# Substitutions in a nanobody against a Myb-like protein

The target is a Myb-like domain-containing protein from flowering plants (Mesangiospermae), possibly a single domain of it. The site considered here is mostly helical, with contributions from loops.

Target sequence: MSSSQSQGSTGTWTAKQNKAFEKALAVYDMDTPDRWSNIAKAVGGNKTAEEVKRHYDILVHDILFIESGGVPFPNYKDH

Starting nanobody: QVQLQESGGGLVQAGGSLRLSCAASGTTVSNKDFGWYRQAPGKEREFVATINSDGITTYADSVKGRFTISRDNAKNTVYLQMNSLKPEDTAVYYCAVVWIRGGIELYWGQGTQVTVSS

Structure prediction before any mutation:
Amino acid sequence: MSSSQSQGSTGTWTAKQNKAFEKALAVYDMDTPDRWSNIAKAVGGNKTAEEVKRHYDILVHDILFIESGGVPFPNYKDH
Amino acid sequence: QVQLQESGGGLVQAGGSLRLSCAASGTTVSNKDFGWYRQAPGKEREFVATINSDGITTYADSVKGRFTISRDNAKNTVYLQMNSLKPEDTAVYYCAVVWIRGGIELYWGQGTQVTVSS
Repeated sequence: MSSSQSQGSTGTWTAKQNKAFEKALAVYDMDTPDRWSNIAKAVGGNKTAEEVKRHYDILVHDILFIESGGVPFPNYKDH
Repeated sequence: QVQLQESGGGLVQAGGSLRLSCAASGTTVSNKDFGWYRQAPGKEREFVATINSDGITTYADSVKGRFTISRDNAKNTVYLQMNSLKPEDTAVYYCAVVWIRGGIELYWGQGTQVTVSS
């Protein structure tokens, strides 16, 4: 099996990397053509655009996907 | 000023079909994720289906094979096709849109009633 650590860093993100990711999401919004590559540069640690997009997709999926009987959907009021 | 407007709910007999629409306005919804949720009286809101910007879908086990979520980005509209409806599908159905750009941007529709009679 080839080196999964160089391609599989998607499962491990440091607190510093996550903070950089959050800041970069504010700078490079959904309309930015190179969003994921720019965020990858900001996060560092050899994260690729693909790993960054996967990290994003997981976070958004978790927000949208709340099982019956699990943690309720986050309380962001409609007013 | 982001708004989601559901439509297509109503009364239907068991075994019937309905198609719900969720029209978005006030934002560009390209590359954003949508979900459908439902809440019956006295019950917790439960997940029904999601679709991401790449077209990847997920479904609650209770609706797999009966419900289909789809998207028309040109109309900023998401659909929920509901087939083989059962009385337990009776609920208010809500759509939601989410994306992250510094914080979580999450917006809900007002809901549309679906009532399935036995």

All structures and outcomes here are computed rather than measured, each effect coming from a comparison of predicted interfaces. Numbering runs sequentially along each chain, without an antibody scheme. Substitutions are always in the nanobody, whose binding loops are CDR1, CDR2 and CDR3. Each variant is compared with the template, the best design so far, and replaces it only by ranking higher.

## K32→R, G102→L, L106→V

The starting nanobody has no reliable placement on the target. What follows from K32→R in CDR1, with G102→L and L106→V in CDR3?

Prediction: The variant ranks lower. It also lacks a dependable pose, so no contacts explain the difference.

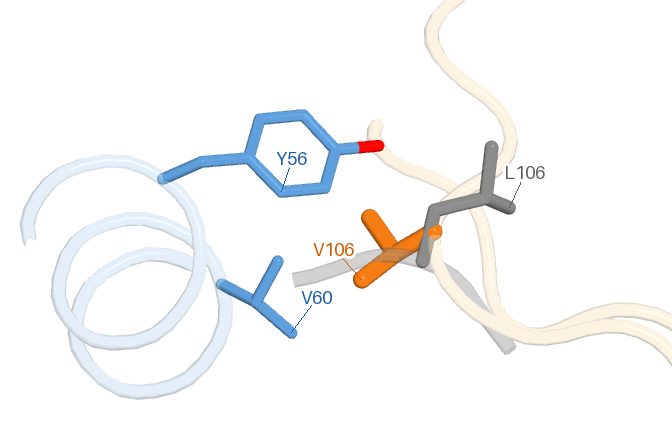
L106→V is overlaid near target Y56 and V60, with the old side chain gray, the new orange and target residues blue. The close-ups each come from a single predicted structure, whose polar contacts are dashed; the text follows the consensus of the predictions, so the two can differ.

## S30→R, N31→G, I100→W

With no starting contacts to go on, how do S30→R and N31→G in CDR1 fare alongside I100→W in CDR3?

Prediction: This is a better predicted binder and becomes the template. A defined pose appears, with W100 against target F21, L25, Y56 and L59. R30 rests on target M30 and forms a salt bridge with target D31, while G31 only grazes target M30. A broad ring on a hydrophobic patch and a charge pair could both anchor the nanobody, though their contributions are not separated.

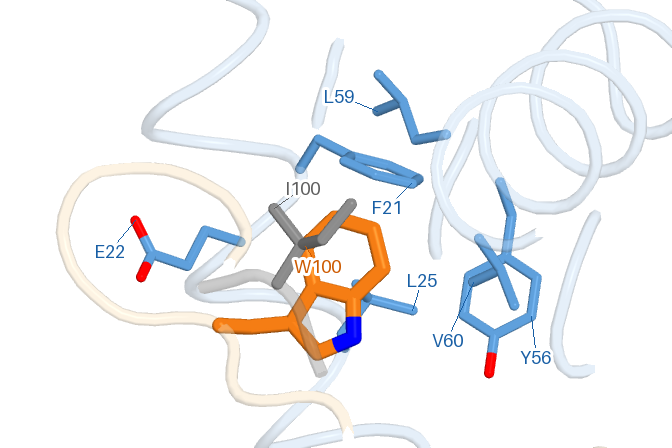
I100→W is overlaid beside target F21, L25, Y56 and L59.

## T50→E, S53→D, I104→L

In CDR2, T50 contacts target L64 and F65, and S53 hydrogen-bonds to target Y56. In CDR3, I104 meets target L59, V60 and I63. What do two acids and a leucine do here?

Prediction: They are expected to reduce affinity sharply. No reliable pose remains, perhaps partly because burying glutamate against nonpolar residues is costly.

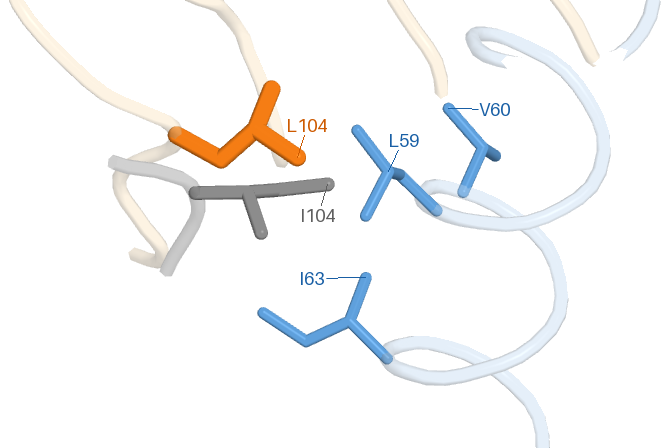
I104→L is overlaid beside target L59, V60 and I63.

## T58→Y, W100→P

T58 in CDR2 touches target F65, and W100 covers the patch around target L25. How do tyrosine and proline compare?

Prediction: The pair is predicted to be deleterious, and the placement becomes uncertain. Proline removes the aromatic surface and constrains the backbone, which may outweigh anything tyrosine offers.

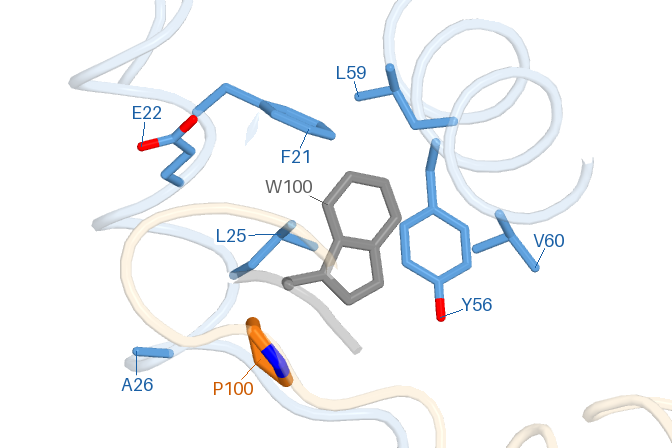
W100→P is shown with target F21, L25, Y56 and L59.

## T58→M, L106→H

T58 lies against target F65, and L106 against target I63 and E67. What if they become methionine and histidine?

Prediction: The variant ranks far lower and cannot be placed with confidence. Polar histidine may suit target I63 poorly, but methionine could also be responsible.

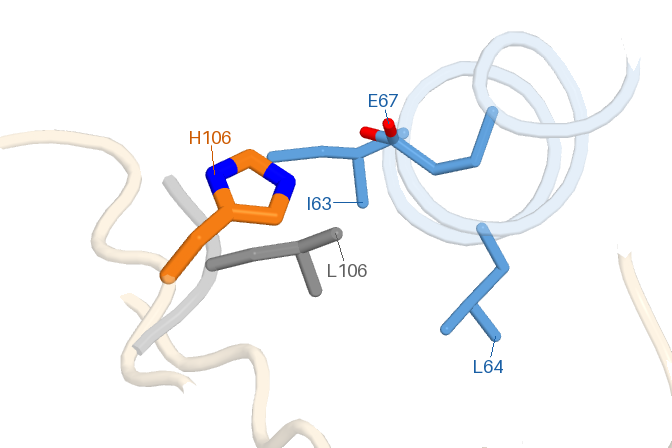
L106→H is overlaid near target I63, L64 and E67.

## S53→I, T58→Y

S53 hydrogen-bonds to target Y56, while T58 contacts target F65. What happens with the larger isoleucine and tyrosine?

Prediction: They are expected to enhance affinity greatly, and both enter the template. I53 packs against target W36 and Y56, and Y58 against target F65. The pose shifts: binder D33 settles against target Y56, binder D54 nears the like-charged target D57, and binder W108 leaves target F73 and P74. Better coverage of aromatic side chains plausibly outweighs these costs and the lost hydrogen bond. The result also points to proline as the earlier problem when paired with T58→Y.

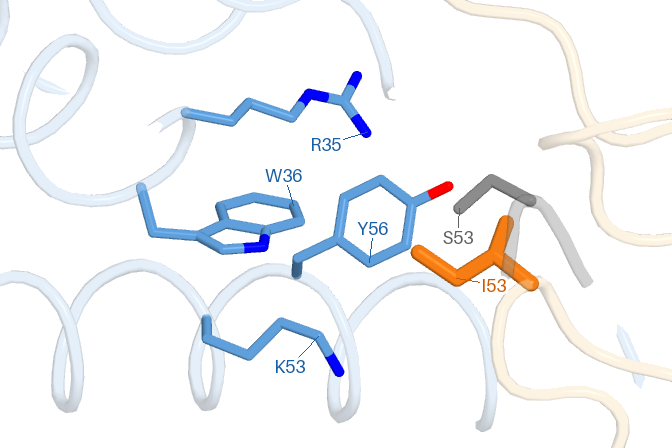
S53→I appears among target R35, W36, K53 and Y56.

## G31→V, Y58→M, G102→Y

G31 grazes target M30, Y58 meets target F65, and G102 makes a backbone hydrogen bond to target E22. What comes of enlarging both glycines and trading the ring for methionine?

Prediction: A much poorer predicted binder results, without a trustworthy pose. The loops may need glycine's flexibility, and losing the ring may add to the cost.

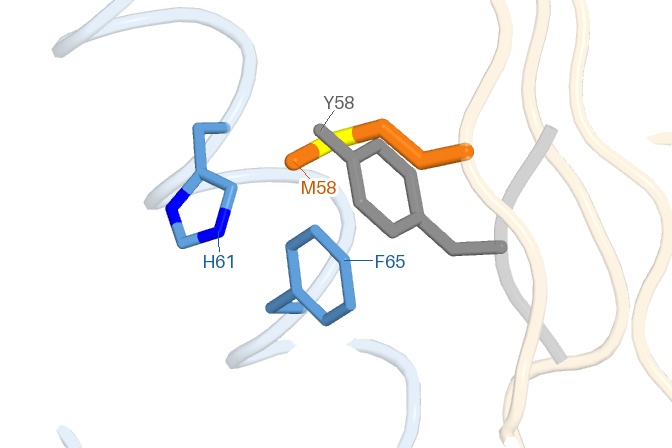
Y58→M is shown beside target H61 and F65.

## R30→S, W100→L, I104→P

R30 engages target M30 and D31, W100 spans target F21, L25, Y56 and L59, and I104 touches target L59, V60 and I63. How do smaller residues fare?

Prediction: They are expected to hurt considerably. S30 lacks the salt bridge, L100 reaches only target L25 and Y56, and P104 loses target V60. Binder R101 also loses its backbone hydrogen bond to target E22. A new contact between binder Y37 and target S68 apparently cannot offset the thinner interface.

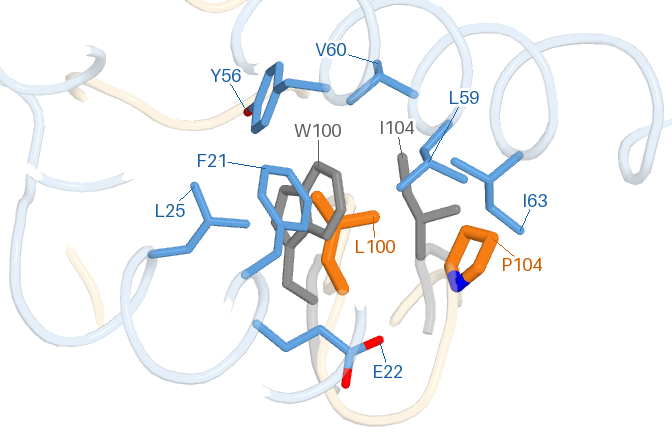
W100→L and I104→P appear with target F21, L25, Y56, L59 and I63.

## W100→V, R101→L, E105→R

W100 covers its hydrophobic patch, R101 makes a backbone hydrogen bond to target E22, and E105 skims target I63. What is the effect of these CDR3 substitutions?

Prediction: The variant ranks lower. In a shifted pose, V100 retains only target L25, L101 meets target A26, and R105 stays peripheral. Binder residues 101–103 lose their hydrogen bonds to target E22, suggesting that the loop sits less securely despite some new packing.

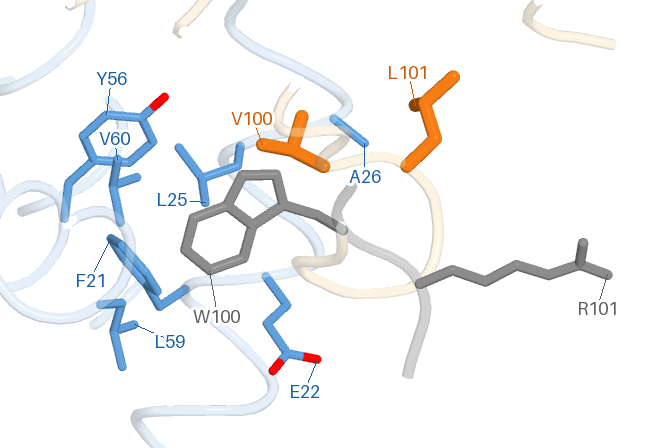
W100→V and R101→L are shown near target E22, L25 and A26.

## V98→L, W100→I

V98 in CDR3 nestles against target V60, I63 and L64, and W100 against the patch around target L25. Can other hydrophobic residues stand in?

Prediction: The exchange is predicted to be strongly deleterious. L98 loses target L64, I100 touches only target L25 and A26, and the backbone hydrogen bonds to target E22 disappear. Shape seems to matter as well as hydrophobicity.

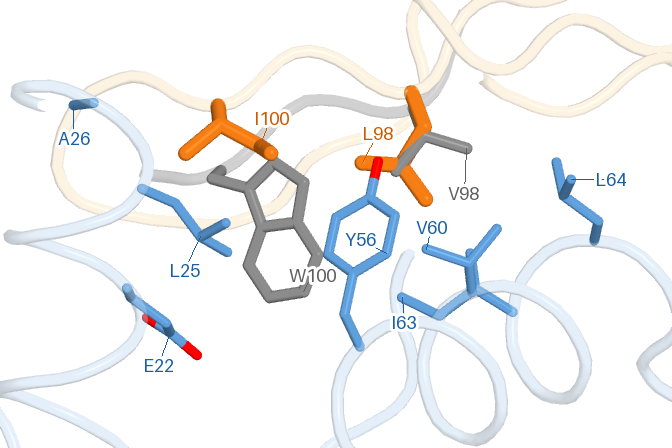
V98→L and W100→I appear with target L25, A26, V60, I63 and L64.

## R30→P, V98→A, R101→Q

R30 pairs with target D31, V98 contacts target V60, I63 and L64, and R101 bonds to target E22. What do proline, alanine and glutamine bring?

Prediction: This is a far poorer predicted binder, with no settled placement. Proline cannot form the salt bridge and alanine may leave a gap, so either could contribute.

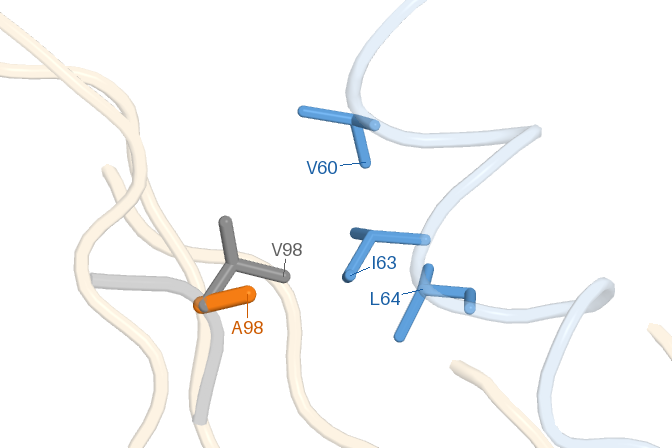
V98→A is overlaid beside target V60, I63 and L64.

## R30→S, W100→V, I104→L

R30 pairs with target D31, while W100 and I104 flank target L59. How does a variant with serine, valine and leucine compare?

Prediction: It is expected to have reduced affinity. The pose moves, S30 merely brushes target D31, V100 keeps only target L25, and L104 trades target V60 for L25. Lost ring packing probably contributes, along with the missing salt bridge and broken hydrogen bonds to target E22.

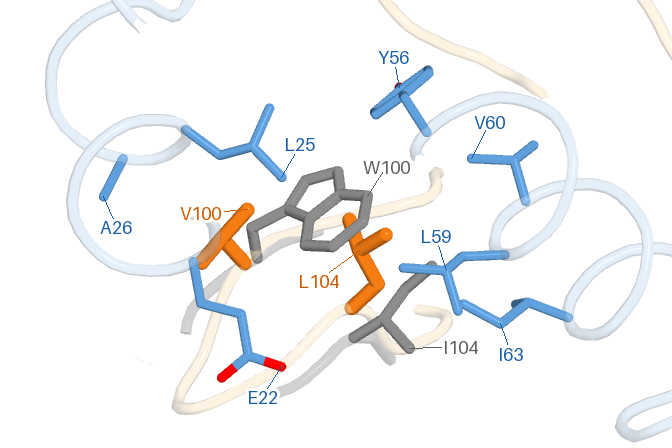
W100→V and I104→L are shown with target L25, L59, V60 and I63.

## G55→D, W99→M, R101→D

G55 in CDR2 and W99 in CDR3 have no consistent target partner, while R101 makes its backbone hydrogen bond to target E22. What follows from two aspartates and a methionine?

Prediction: The set is predicted to be beneficial and joins the template. D55 and M99 still lack steady partners, D101 only grazes target E22, and binder Y37 gains target S68. These contacts do not clearly explain the improvement.

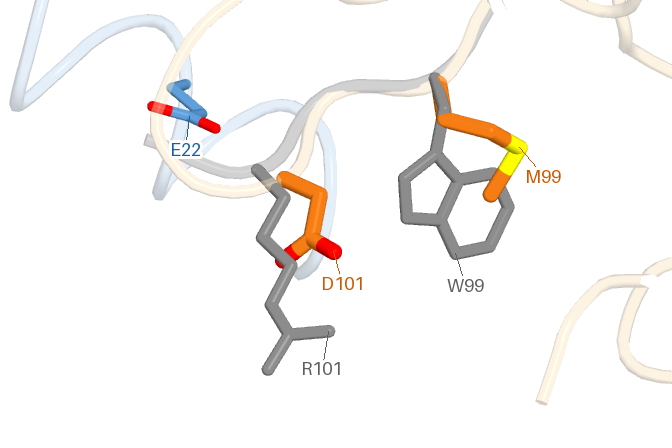
R101→D and W99→M appear with target E22.

## D33→G, L106→V

D33 in CDR1 hydrogen-bonds to target Y56 and lies against both it and target V60. L106 touches target I63. What if both are shortened?

Prediction: The variant ranks much lower, and its pose is uncertain. Glycine removes a hydrogen-bonding side chain, and valine may fall short of target I63, but neither effect is isolated.

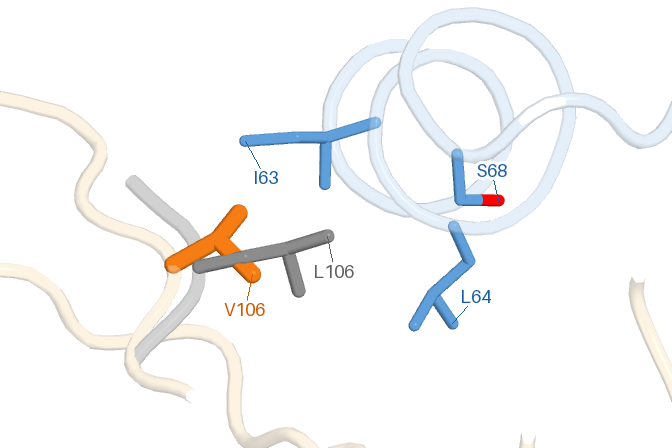
L106→V is overlaid near target I63, L64 and S68.

## R30→I, Y58→R, G102→F

R30 engages target M30 and D31, Y58 now contacts target F65 and F73, and G102 bonds to target E22. How do isoleucine, arginine and phenylalanine fare?

Prediction: Together they are expected to hurt. In an altered pose, I30 keeps target M30 without the salt bridge, R58 retains only target F65, and F102 finds no steady partner. These losses probably outweigh the added contact between binder W100 and target V60.

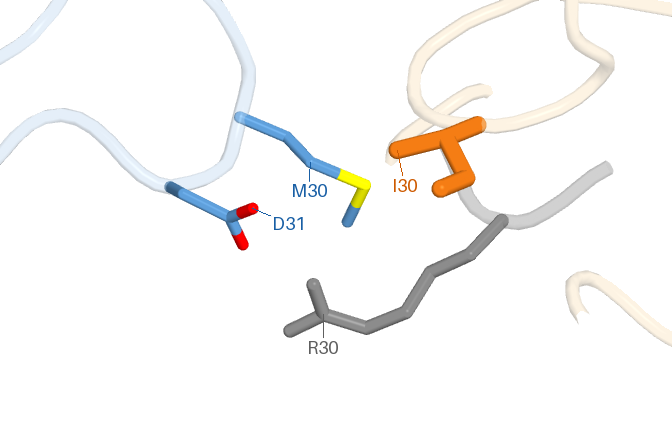
R30→I is shown beside target M30 and D31.

## R30→S, W100→L, D101→R

R30 pairs with target D31, W100 covers its patch, and D101 skims target E22. What happens when the first two shrink and arginine returns at 101?

Prediction: Affinity is expected to fall steeply. S30 loses the salt bridge, L100 holds only target L25, and R101 makes no lasting contact. Binder D33, V98 and G102 also lose interactions, suggesting that the disturbance spreads beyond the substituted positions.

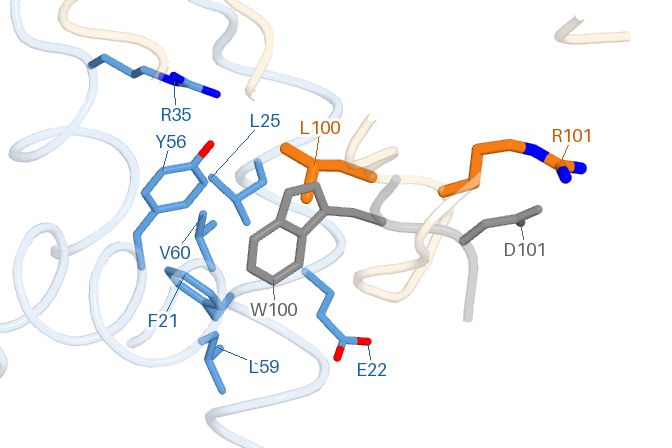
W100→L and D101→R appear with target F21, E22, L25 and Y56.

## What this target wants from a binder

The best design overall ranks far above the start and has a confidently predicted interface. It carries S30→R, N31→G, S53→I, G55→D, T58→Y, W99→M, I100→W and R101→D.

Final sequence: QVQLQESGGGLVQAGGSLRLSCAASGTTVRGKDFGWYRQAPGKEREFVATINIDDITYYADSVKGRFTISRDNAKNTVYLQMNSLKPEDTAVYYCAVVMWDGGIELYWGQGTQVTVSS

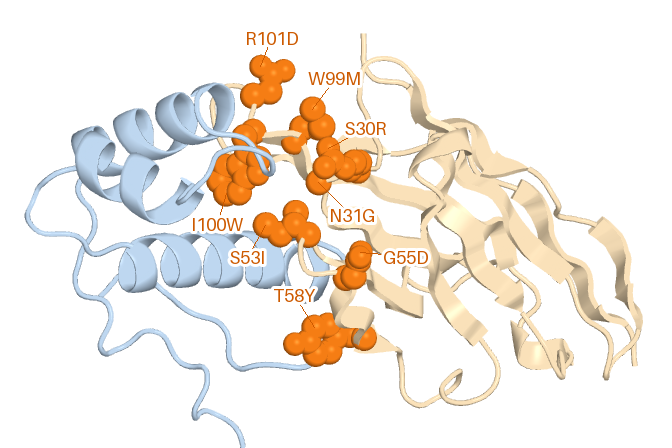
The final complex shows the target in pale blue and the nanobody in pale orange, with substituted side chains as orange spheres.

The predictions favor broad, well-fitted hydrophobic coverage. Binder W100 spans target F21, L25, Y56 and L59, while binder V98, I104 and L106 supply aliphatic packing around target I63. In CDR2, isoleucine at 53 suits target W36 and Y56, and tyrosine at 58 suits target F65 and F73. Binder Y37, F47 and T50 complete the surface around target L64 and F65.

The favored polar contacts join binder R30 to target D31, binder D33 to target Y56, binder D54 to target K53, and the backbone of binder G102 and G103 to target E22.

The predictions argue against shrinking binder W100, removing the charge at 30, adding bulk at 102, placing acids at 50 and 53, or reshaping 98, 104 and 106. Because every variant combines substitutions, these preferences for individual positions remain inferences.